Fitting a nanobody to a Halomicrobium thioredoxin

The target was a thioredoxin family protein from Halomicrobium, and its binding site posed a mixed chemical problem. A tryptophan, a proline and small aliphatic groups lay among charged side chains and exposed loop backbone. A binder had to cover the nonpolar surface while compensating any polar groups it cut off from water.

Target sequence: MSVTLKDFYADWCGPCKTQDPILEELEEDWPDVDFEKVDVDEEQDVANEYQVRSLPTLVVENDDGVVERFVGVTQRDDLEEALQTAEA

Starting nanobody: QVQLQESGGGLVQAGGSLRLSCAKSGRTSSPYYMGWFRQAPGKEREFVAAITGSGDRTNYADSVKGRFTILRDKGMNTAYLQMNSLEPEDTAVYYCAAAVYDDNGLAVELFWGQGTQVTVSS

This is the structural model for those sequences.
């Protein structure tokens, strides 16, 4: 399974800055996962496709589609659980 | 529900000025962030300027720095975009945006206005 974590963010989003270090640490331990940052101000069609209305929004997906979606600052444990599910 | 209403758009000659206004209604809480975005025909919407709440921090796109100024009133329900030294490349639909904290403060919810046309003729 190809696993992607999409991080929908904007430069003006305060909670997104709280999320960033959590994702940076997670990425170090999950090198096979594609951590994709989606700037909602520049990639509006992608944000609309995923119906993003709040930031940050984190989407864990694999070849079968969306595994789990998180709205707001999300802690490492919840993200890892979703990543493990997406790899299975 | 939050509603945003833009006004102040129109036709102006290059070198001229316009002032856009955006009024927020529907909720009494002050937005965390208010800003302006624009979309020219055939292009993606781009960031123009934004102002944060209590900190009065402002950010500008490089293309408008020194020419545009974002302001908001003390009630934090109205934002203004003063646009000076307008160029034909500034022609676009200008959208107001607001970001409001959710109840937990862990996310900001985005709200958009309907847009106001600004046309700069040479």
């Amino acid at each position: 399974m190809s696993v992607t974590l999409k991080d929908f963010y904007a430069d003006w989003c305060g909670p997104c800055k709280t999320q960033d270090p959590i994702l940076e640490e997670l990425e170090e331990d999950w090198p096979d996962v594609d951590f994709e940052k989606v700037d909602v101000d520049e990639e509006q069609d992608v944000a609309n496709e995923y119906q993003v209305r709040s930031l940050p929004t984190l989407v864990v997906e694999n070849d079968d589609g969306v595994v789990e979606r998180f709205v707001g600052v999300t802690q490492r444990d919840d993200l890892e659980e979703a990543l493990q599910t997406a790899e299975a | 529900q939050v509603q945003l209403q833009e006004s102040g758009g129109g036709l102006v000659q290059a070198g001229g000025s316009l002032r856009l206004s955006c009024a927020k209604s529907g909720r009494t809480s002050s937005p965390y962030y208010m800003g302006w975005f624009r979309q020219a025909p055939g292009k993606e919407r781009e960031f123009v300027a934004a102002i944060t709440g209590s900190g009065d921090r402002t950010n500008y796109a490089d293309s408008v720095k020194g020419r545009f100024t974002i302001l908001r009133d003390k009630g934090m329900n109205t934002a203004y975009l003063q646009m000076n030294s307008l160029e034909p490349e500034d022609t676009a639909v200008y959208y107001c945006a607001a970001a409001v904290y959710d109840d937990n403060g862990l996310a900001v919810e985005l709200f958009w206005g309907q847009g106001t046309q600004v046309t700069v003729s040479s």

Residues were numbered sequentially along each chain, not by an antibody scheme. All structures were computed, and each change in binding reflected a prediction model's assessment of the interface, not a measurement.

In the starting design, the binder's CDR3 loop ran along the target, with Leu106, Val108 and Leu110 making backbone hydrogen bonds to target Val73, Leu55 and Arg53, respectively. Binder Tyr33, Ala99, Val108 and Leu110 gathered around target Trp12. Each variant was compared with its parent sequence, the best design up to that point.

The first variant combined Y33M, A99G, L106V and A107V, and its predicted affinity was much lower. In the parent, binder Tyr33 and Ala99 had rested against target Trp12, and binder Leu106 against target Val73. The variant could not be placed reliably, so thinner packing around the tryptophan was only a possible explanation.

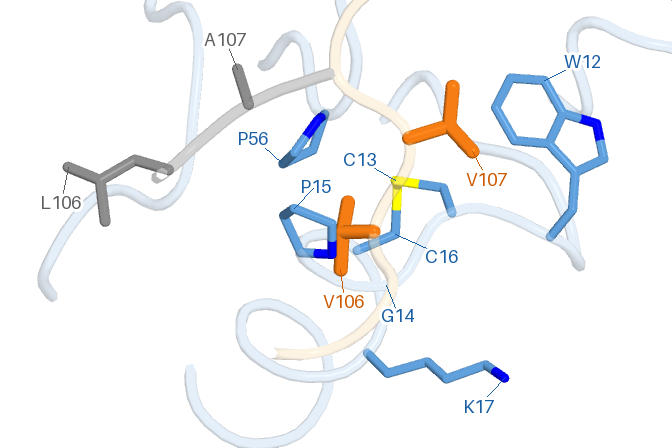
L106V and A107V laid onto the parent's pose near target Trp12 and Pro15, with old side chains gray, new ones orange and target residues blue. The close-ups each come from a single predicted structure, whose polar contacts are dashed; the text follows the consensus of the predictions, so the two can differ.

With Y33F, A99L, V108W and E109T, computed binding went down sharply. Binder Val108 had sat among target Trp12, Cys13, Pro15 and Leu55, where a tryptophan may have been too bulky. Threonine also lacked the charge behind binder Glu109's salt bridge to target Arg53. No dependable structure emerged to test either idea.

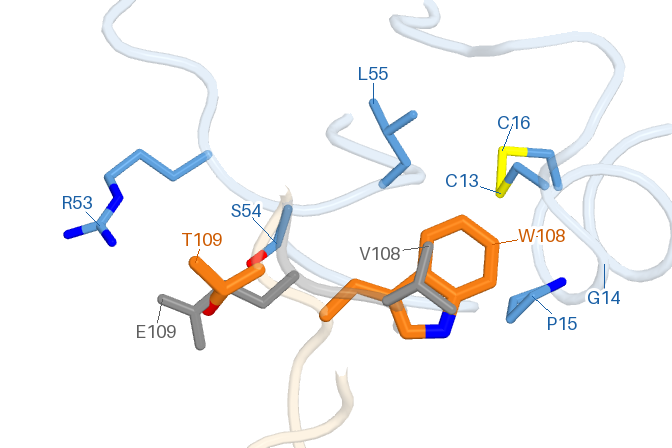
V108W and E109T laid onto the parent's pose near target Pro15, Arg53 and Leu55.

The swaps Y33I, G105F, L106Y and A107M gave a far poorer predicted binder. Binder Gly105 and Ala107 had only grazed the target, on either side of Leu106 and its bond to target Val73. Enlarging all three might have obstructed that backbone approach, though the new contacts remained uncertain.

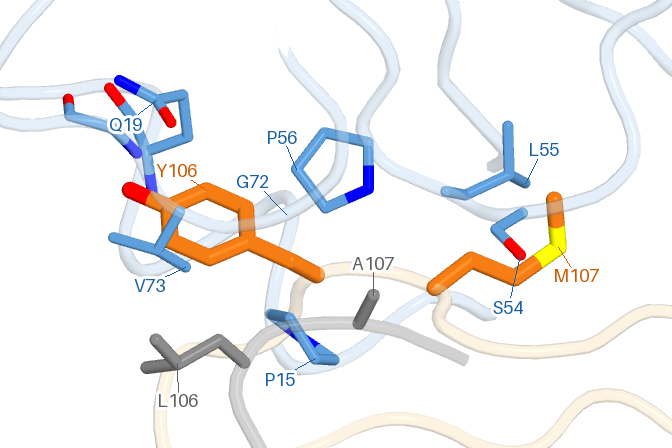
L106Y and A107M laid onto the parent's pose near target Pro15, Gly72 and Val73.

Next came Y32T, Y33V, V108Y and E109S, for which predicted affinity was far lower. Binder Tyr32 had hydrogen-bonded to the backbone of target Gly14, and binder Tyr33 had packed against target Trp12. The variant removed both rings and put another in the confined space of binder Val108. Without a trustworthy pose, lost contact could not be distinguished from crowding.

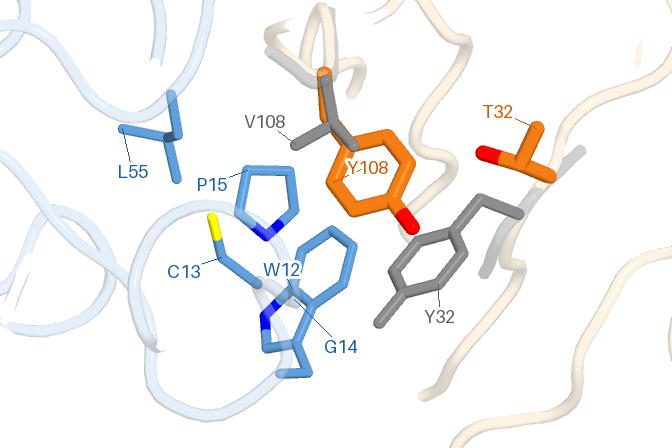
V108Y and Y32T near target Trp12, Gly14 and Leu55.

A variant carrying Y33D, Y101S, L106I and L110N was a much poorer predicted binder. Binder Tyr33 and Leu110 had covered target Trp12, and binder Tyr101 had covered target Pro15. Small polar side chains probably suited those nonpolar surfaces badly, but the model found no convincing arrangement to inspect.

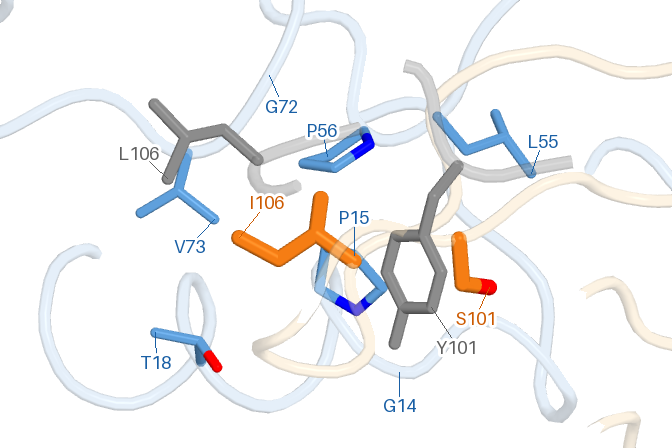
L106I and Y101S laid onto the parent's pose near target Pro15 and Val73.

With S54P, L106N, A107S and V108L, computed binding went up sharply. Binder Leu108 kept the backbone bond to target Leu55 and packed against target Trp12, Cys13 and Pro15, though no longer against Leu55. Binder Asn106 gave up packing on target Val73 but kept its backbone bond there, a reminder that main-chain pairing can survive a change of side chain. Binder Ser107 still touched the target only lightly, and Pro54 in CDR2 made no lasting contact.

Elsewhere, binder Phe37 gained packing on target Gln44 and binder Leu110 on target Arg53, while binder Tyr32 lost its hydrogen bond. Leucine's extra carbon may have fitted better beside the tryptophan, but no single swap could be credited. This variant became the parent sequence.

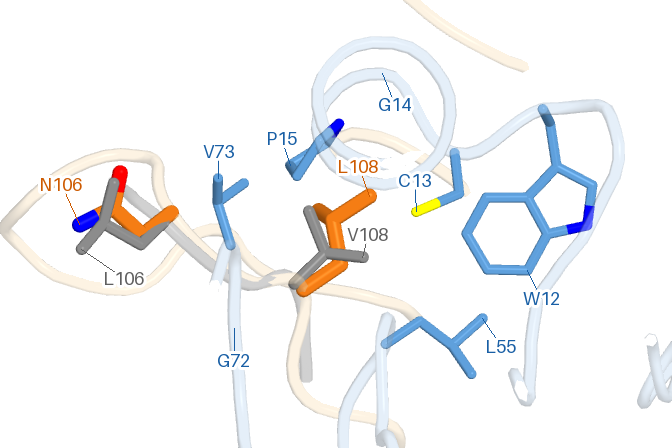
V108L and L106N near target Trp12, Pro15, Leu55 and Val73.

Predicted affinity was much lower after Y32I, N106F, E109L and L110T. Binder Tyr32 and Glu109 were by now marginal contacts, whereas Leu110 had packed against target Trp12, Arg53 and Leu55. A short, polar threonine plausibly covered less of that surface, although the variant's placement was unresolved.

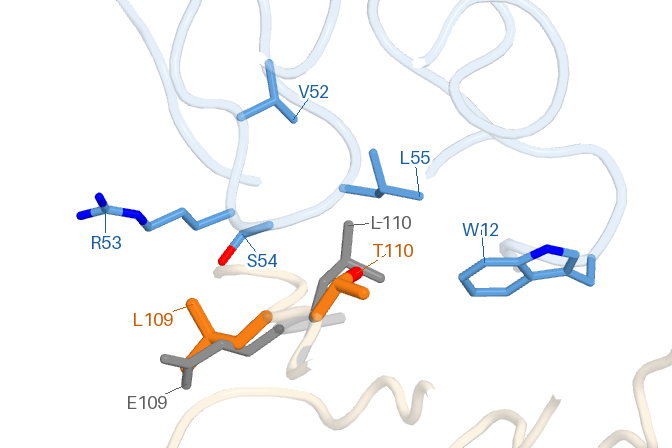
L110T and E109L laid onto the parent's pose near target Trp12, Arg53 and Leu55.

The combination Y32R, Y101V, G105D and L110I made a far poorer predicted binder. Binder Val101 lost the tyrosine's contact with target Pro15. Binder Ile110 held on to target Arg53 but no longer packed against Trp12 or Leu55, suggesting that branching mattered as well as hydrophobicity. Binder Arg45 lost its side-chain hydrogen bond to target Gln44, and new contacts from binder Asn106 to target Gly72 and Val73 evidently did not compensate.

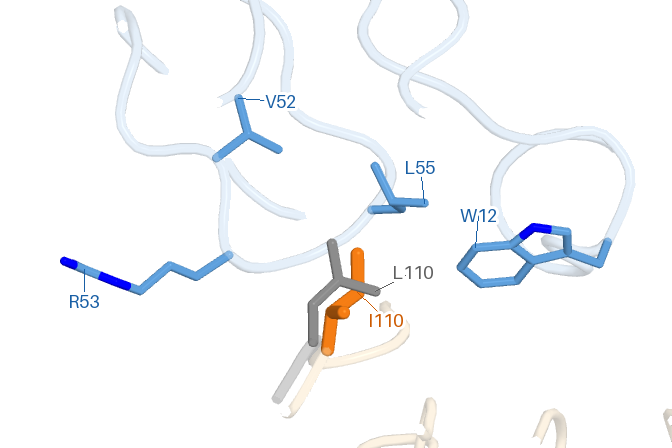
L110I near target Trp12, Arg53 and Leu55.

When Y32S, Y101H, G105A and L108K were introduced, computed binding went down steeply. Binder His101 only brushed target Pro15, and binder Lys108 kept its backbone bond but lost packing on target Cys13. A charge in such nonpolar surroundings may have been costly, even though binder Ala105 gained a backbone bond to target Val73.

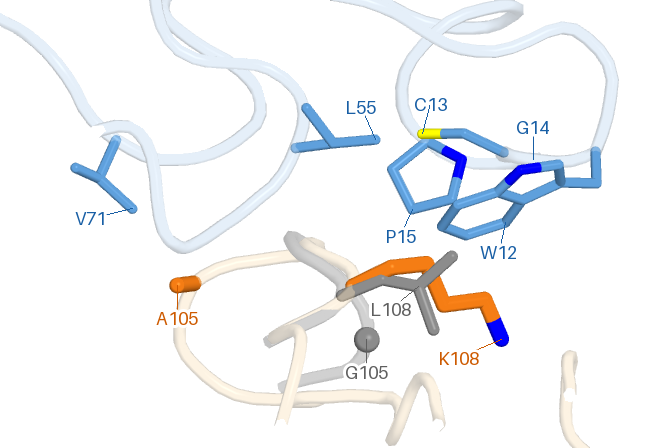
L108K and G105A near target Trp12, Cys13, Pro15 and Leu55.

For Y32L, L108F, E109W and L110I, predicted affinity was far lower. Both binder leucines had packed against target Trp12 while pairing with the target's backbone. A rigid ring and a beta-branched side chain might have disturbed that fit, but no reliable pose showed how.

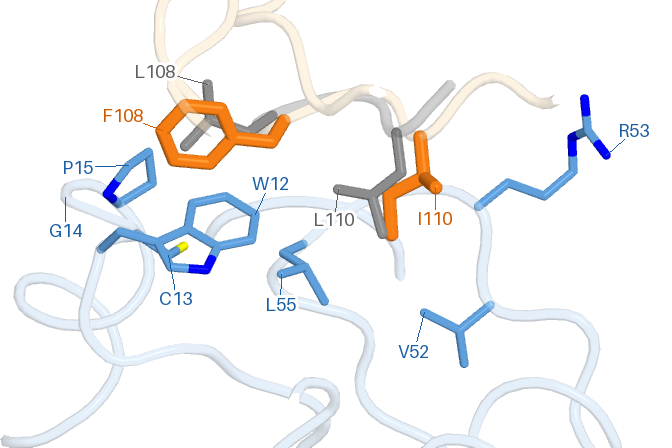
L108F and L110I near target Trp12, Pro15, Arg53 and Leu55.

Y33S, A99F, G105R and L110W together produced a much poorer predicted binder. Binder Tyr33, Ala99 and Leu110 had all bordered target Trp12. Shrinking one and greatly enlarging the others probably spoiled the space around its ring, although the modelled complex was too uncertain to confirm this.

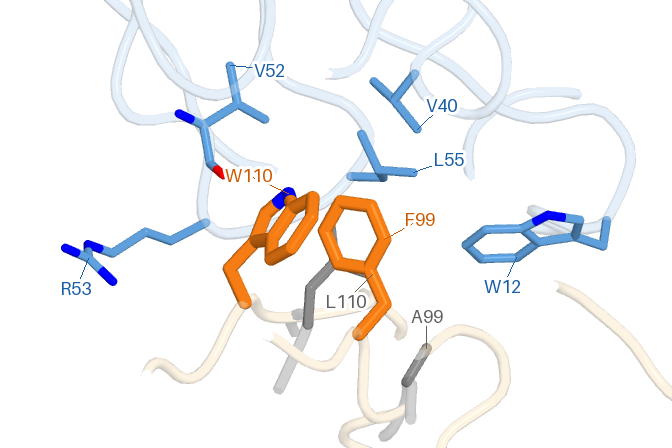
L110W and A99F near target Trp12, Arg53 and Leu55.

Computed binding went down a long way with Y32F, Y101R, N106S and E109Q. Binder Phe32 gained packing on target Trp12, binder Ser106 kept the backbone bond to target Val73, and binder Gln109 stayed peripheral. However, binder Arg101 scarcely reached target Pro15, and binder Arg45 lost its side-chain hydrogen bond to target Gln44. Aromatic rings pack well against proline, so removing binder Tyr101 may have contributed.

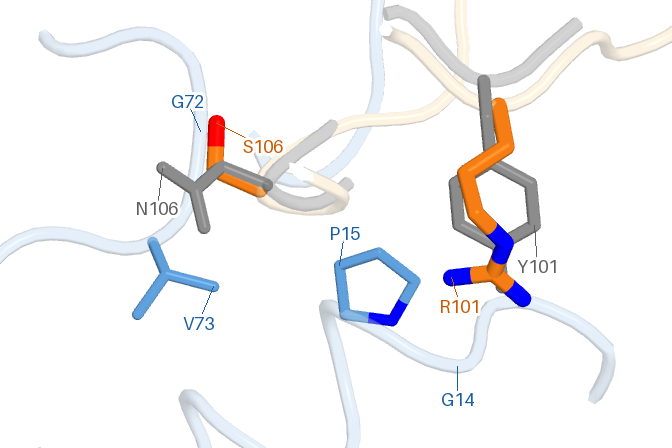
N106S and Y101R near target Pro15 and Val73.

For the pair S29E and Y33R, predicted affinity was higher. Binder Arg33, in CDR1, still packed against target Trp12 and added a salt bridge to target Asp41, although binder Leu110 lost its packing on the tryptophan. Arginine can lie along an aromatic ring while presenting its charge to a carboxylate. Since binder position 29 made no stable contact before or after, Y33R was the likelier cause, though it was not tested alone. Both swaps entered the parent sequence.

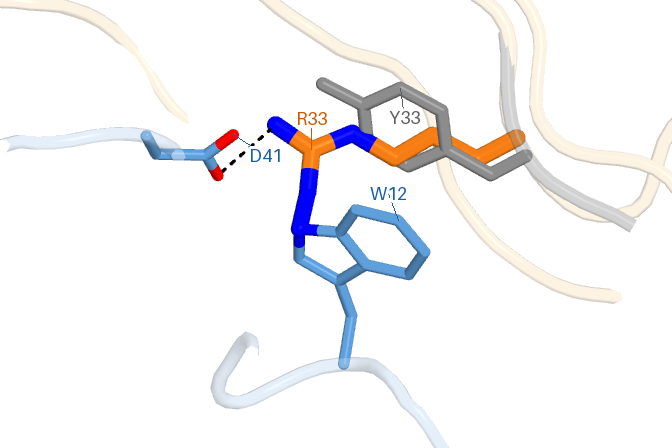
Y33R near target Trp12 and Asp41.

The variant with N106L and L108A was a far poorer predicted binder. Binder Leu106 regained packing on target Val73, but binder Ala108 lost packing on target Trp12 and Cys13, retaining Pro15 and its backbone bond. The nanobody shifted, bringing its Phe37, Ala97 and Leu110 against the tryptophan and breaking the salt bridge to target Asp41. Alanine may have left a gap that the interface rearranged to close.

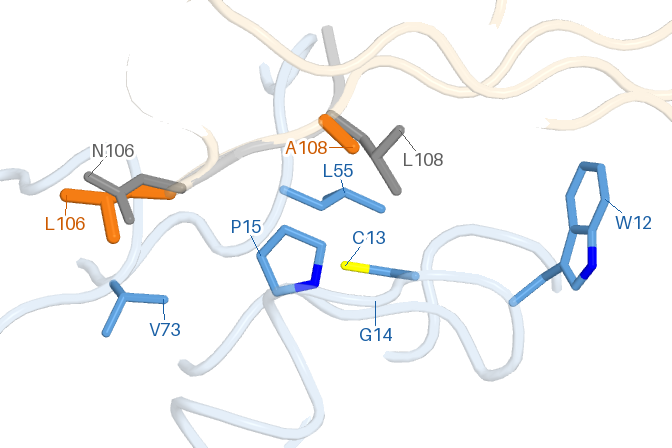
L108A and N106L near target Trp12, Cys13, Pro15 and Val73.

After R33T and Y101F, computed binding went down sharply. Binder Thr33 still packed against target Trp12 and binder Phe101 against target Pro15. The salt bridge to target Asp41 disappeared, and binder Phe47 now packed against that residue. The missing charge pair was the clearest explanation, though the lost tyrosine hydroxyl could also have mattered.

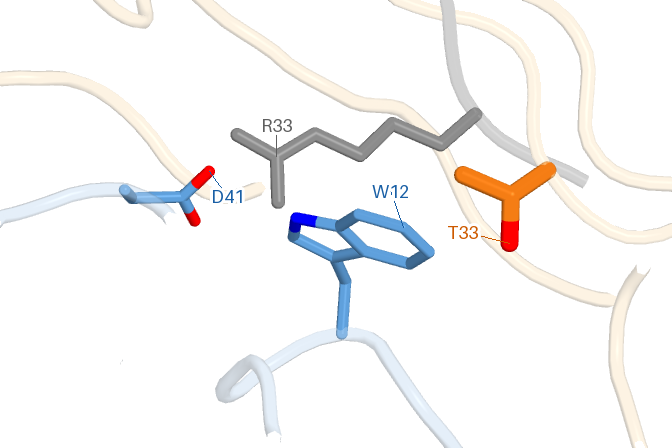
R33T near target Trp12 and Asp41.

The set R33V, T52V, L108I and L110Q left predicted affinity much lower. Binder Val33 kept contact with target Trp12 without the salt bridge, and binder Val52 merely skimmed that ring. Binder Ile108 traded packing on target Pro15 for Leu55, while binder Gln110 traded packing on target Arg53 and Leu55 for Trp12. The backbone bonds survived, and new contacts included a salt bridge from binder Glu109 to target Arg53, but these apparently did not offset the losses.

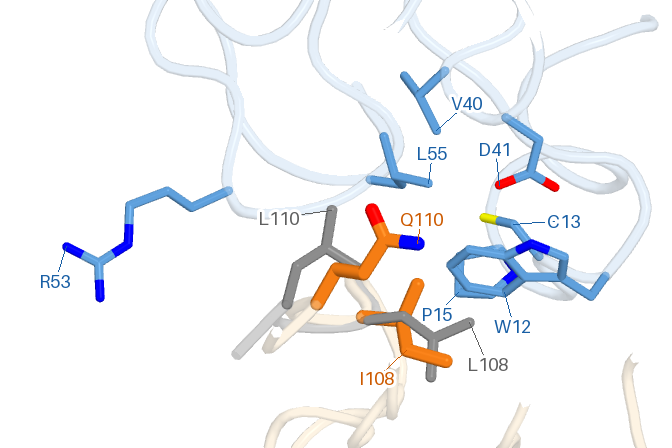
L108I and L110Q near target Trp12, Pro15, Arg53 and Leu55.

The swaps T52V, D56Q, D102S and N104D gave a better predicted binder. In CDR2, binder Val52 now packed against target Trp12, which threonine had hardly touched, and binder Asn106 gained packing on target Val73. Exchanging a hydroxyl for a methyl plausibly suited the ring, although the same swap had made little contact in the previous variant, among different neighbours. The other swaps made no persistent contact but could have acted indirectly. All four were kept.

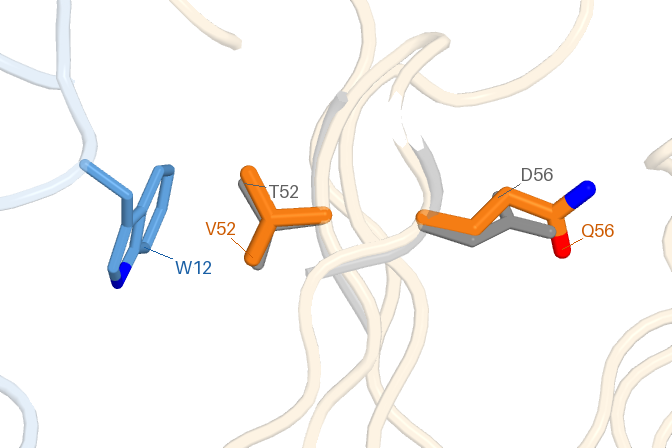
T52V and D56Q shown with target Trp12.

This last variant was the best overall and a far better predicted binder than the start. It carried S29E, Y33R, T52V, S54P, D56Q, D102S, N104D, L106N, A107S and V108L.

Final sequence: QVQLQESGGGLVQAGGSLRLSCAKSGRTESPYRMGWFRQAPGKEREFVAAIVGPGQRTNYADSVKGRFTILRDKGMNTAYLQMNSLEPEDTAVYYCAAAVYSDDGNSLELFWGQGTQVTVSS

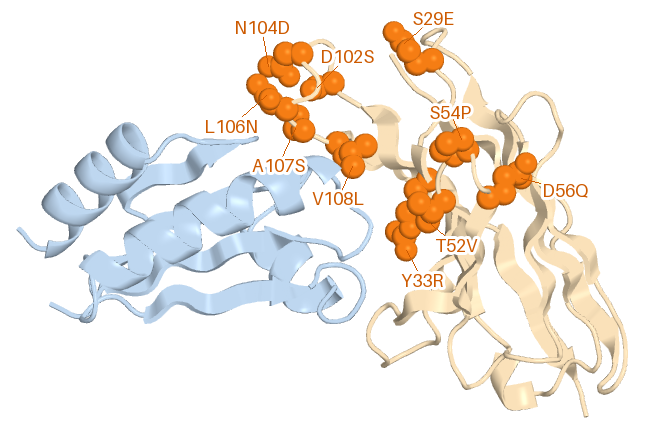
The final complex, with the target pale blue, the binder pale orange and side chains that differ from the start as orange spheres.

The predictions favored a binder that surrounded target Trp12 and paired with the neighbouring loop backbone. Around the tryptophan, they favored binder Arg33, which also reached target Asp41, along with a small nonpolar Val52, a compact Ala99 and a medium-sized aliphatic Leu108. Binder Tyr101 covered target Pro15, and binder Leu110 covered target Arg53 and Leu55. Binder positions 106, 108 and 110 supplied the backbone pairing, with a polar asparagine acceptable at 106. The binder's framework residues Phe37, Arg45 and Trp112 packed against target Gln44 but were never varied.

The changes to avoid in the binder were aromatic, charged or very small residues at 108, loss of the positive charge at 33, and replacement of Ala99, Tyr101 or Leu110. Because every variant combined several swaps, these preferences were inferred from recurring patterns in the predictions, and none was established for a position alone.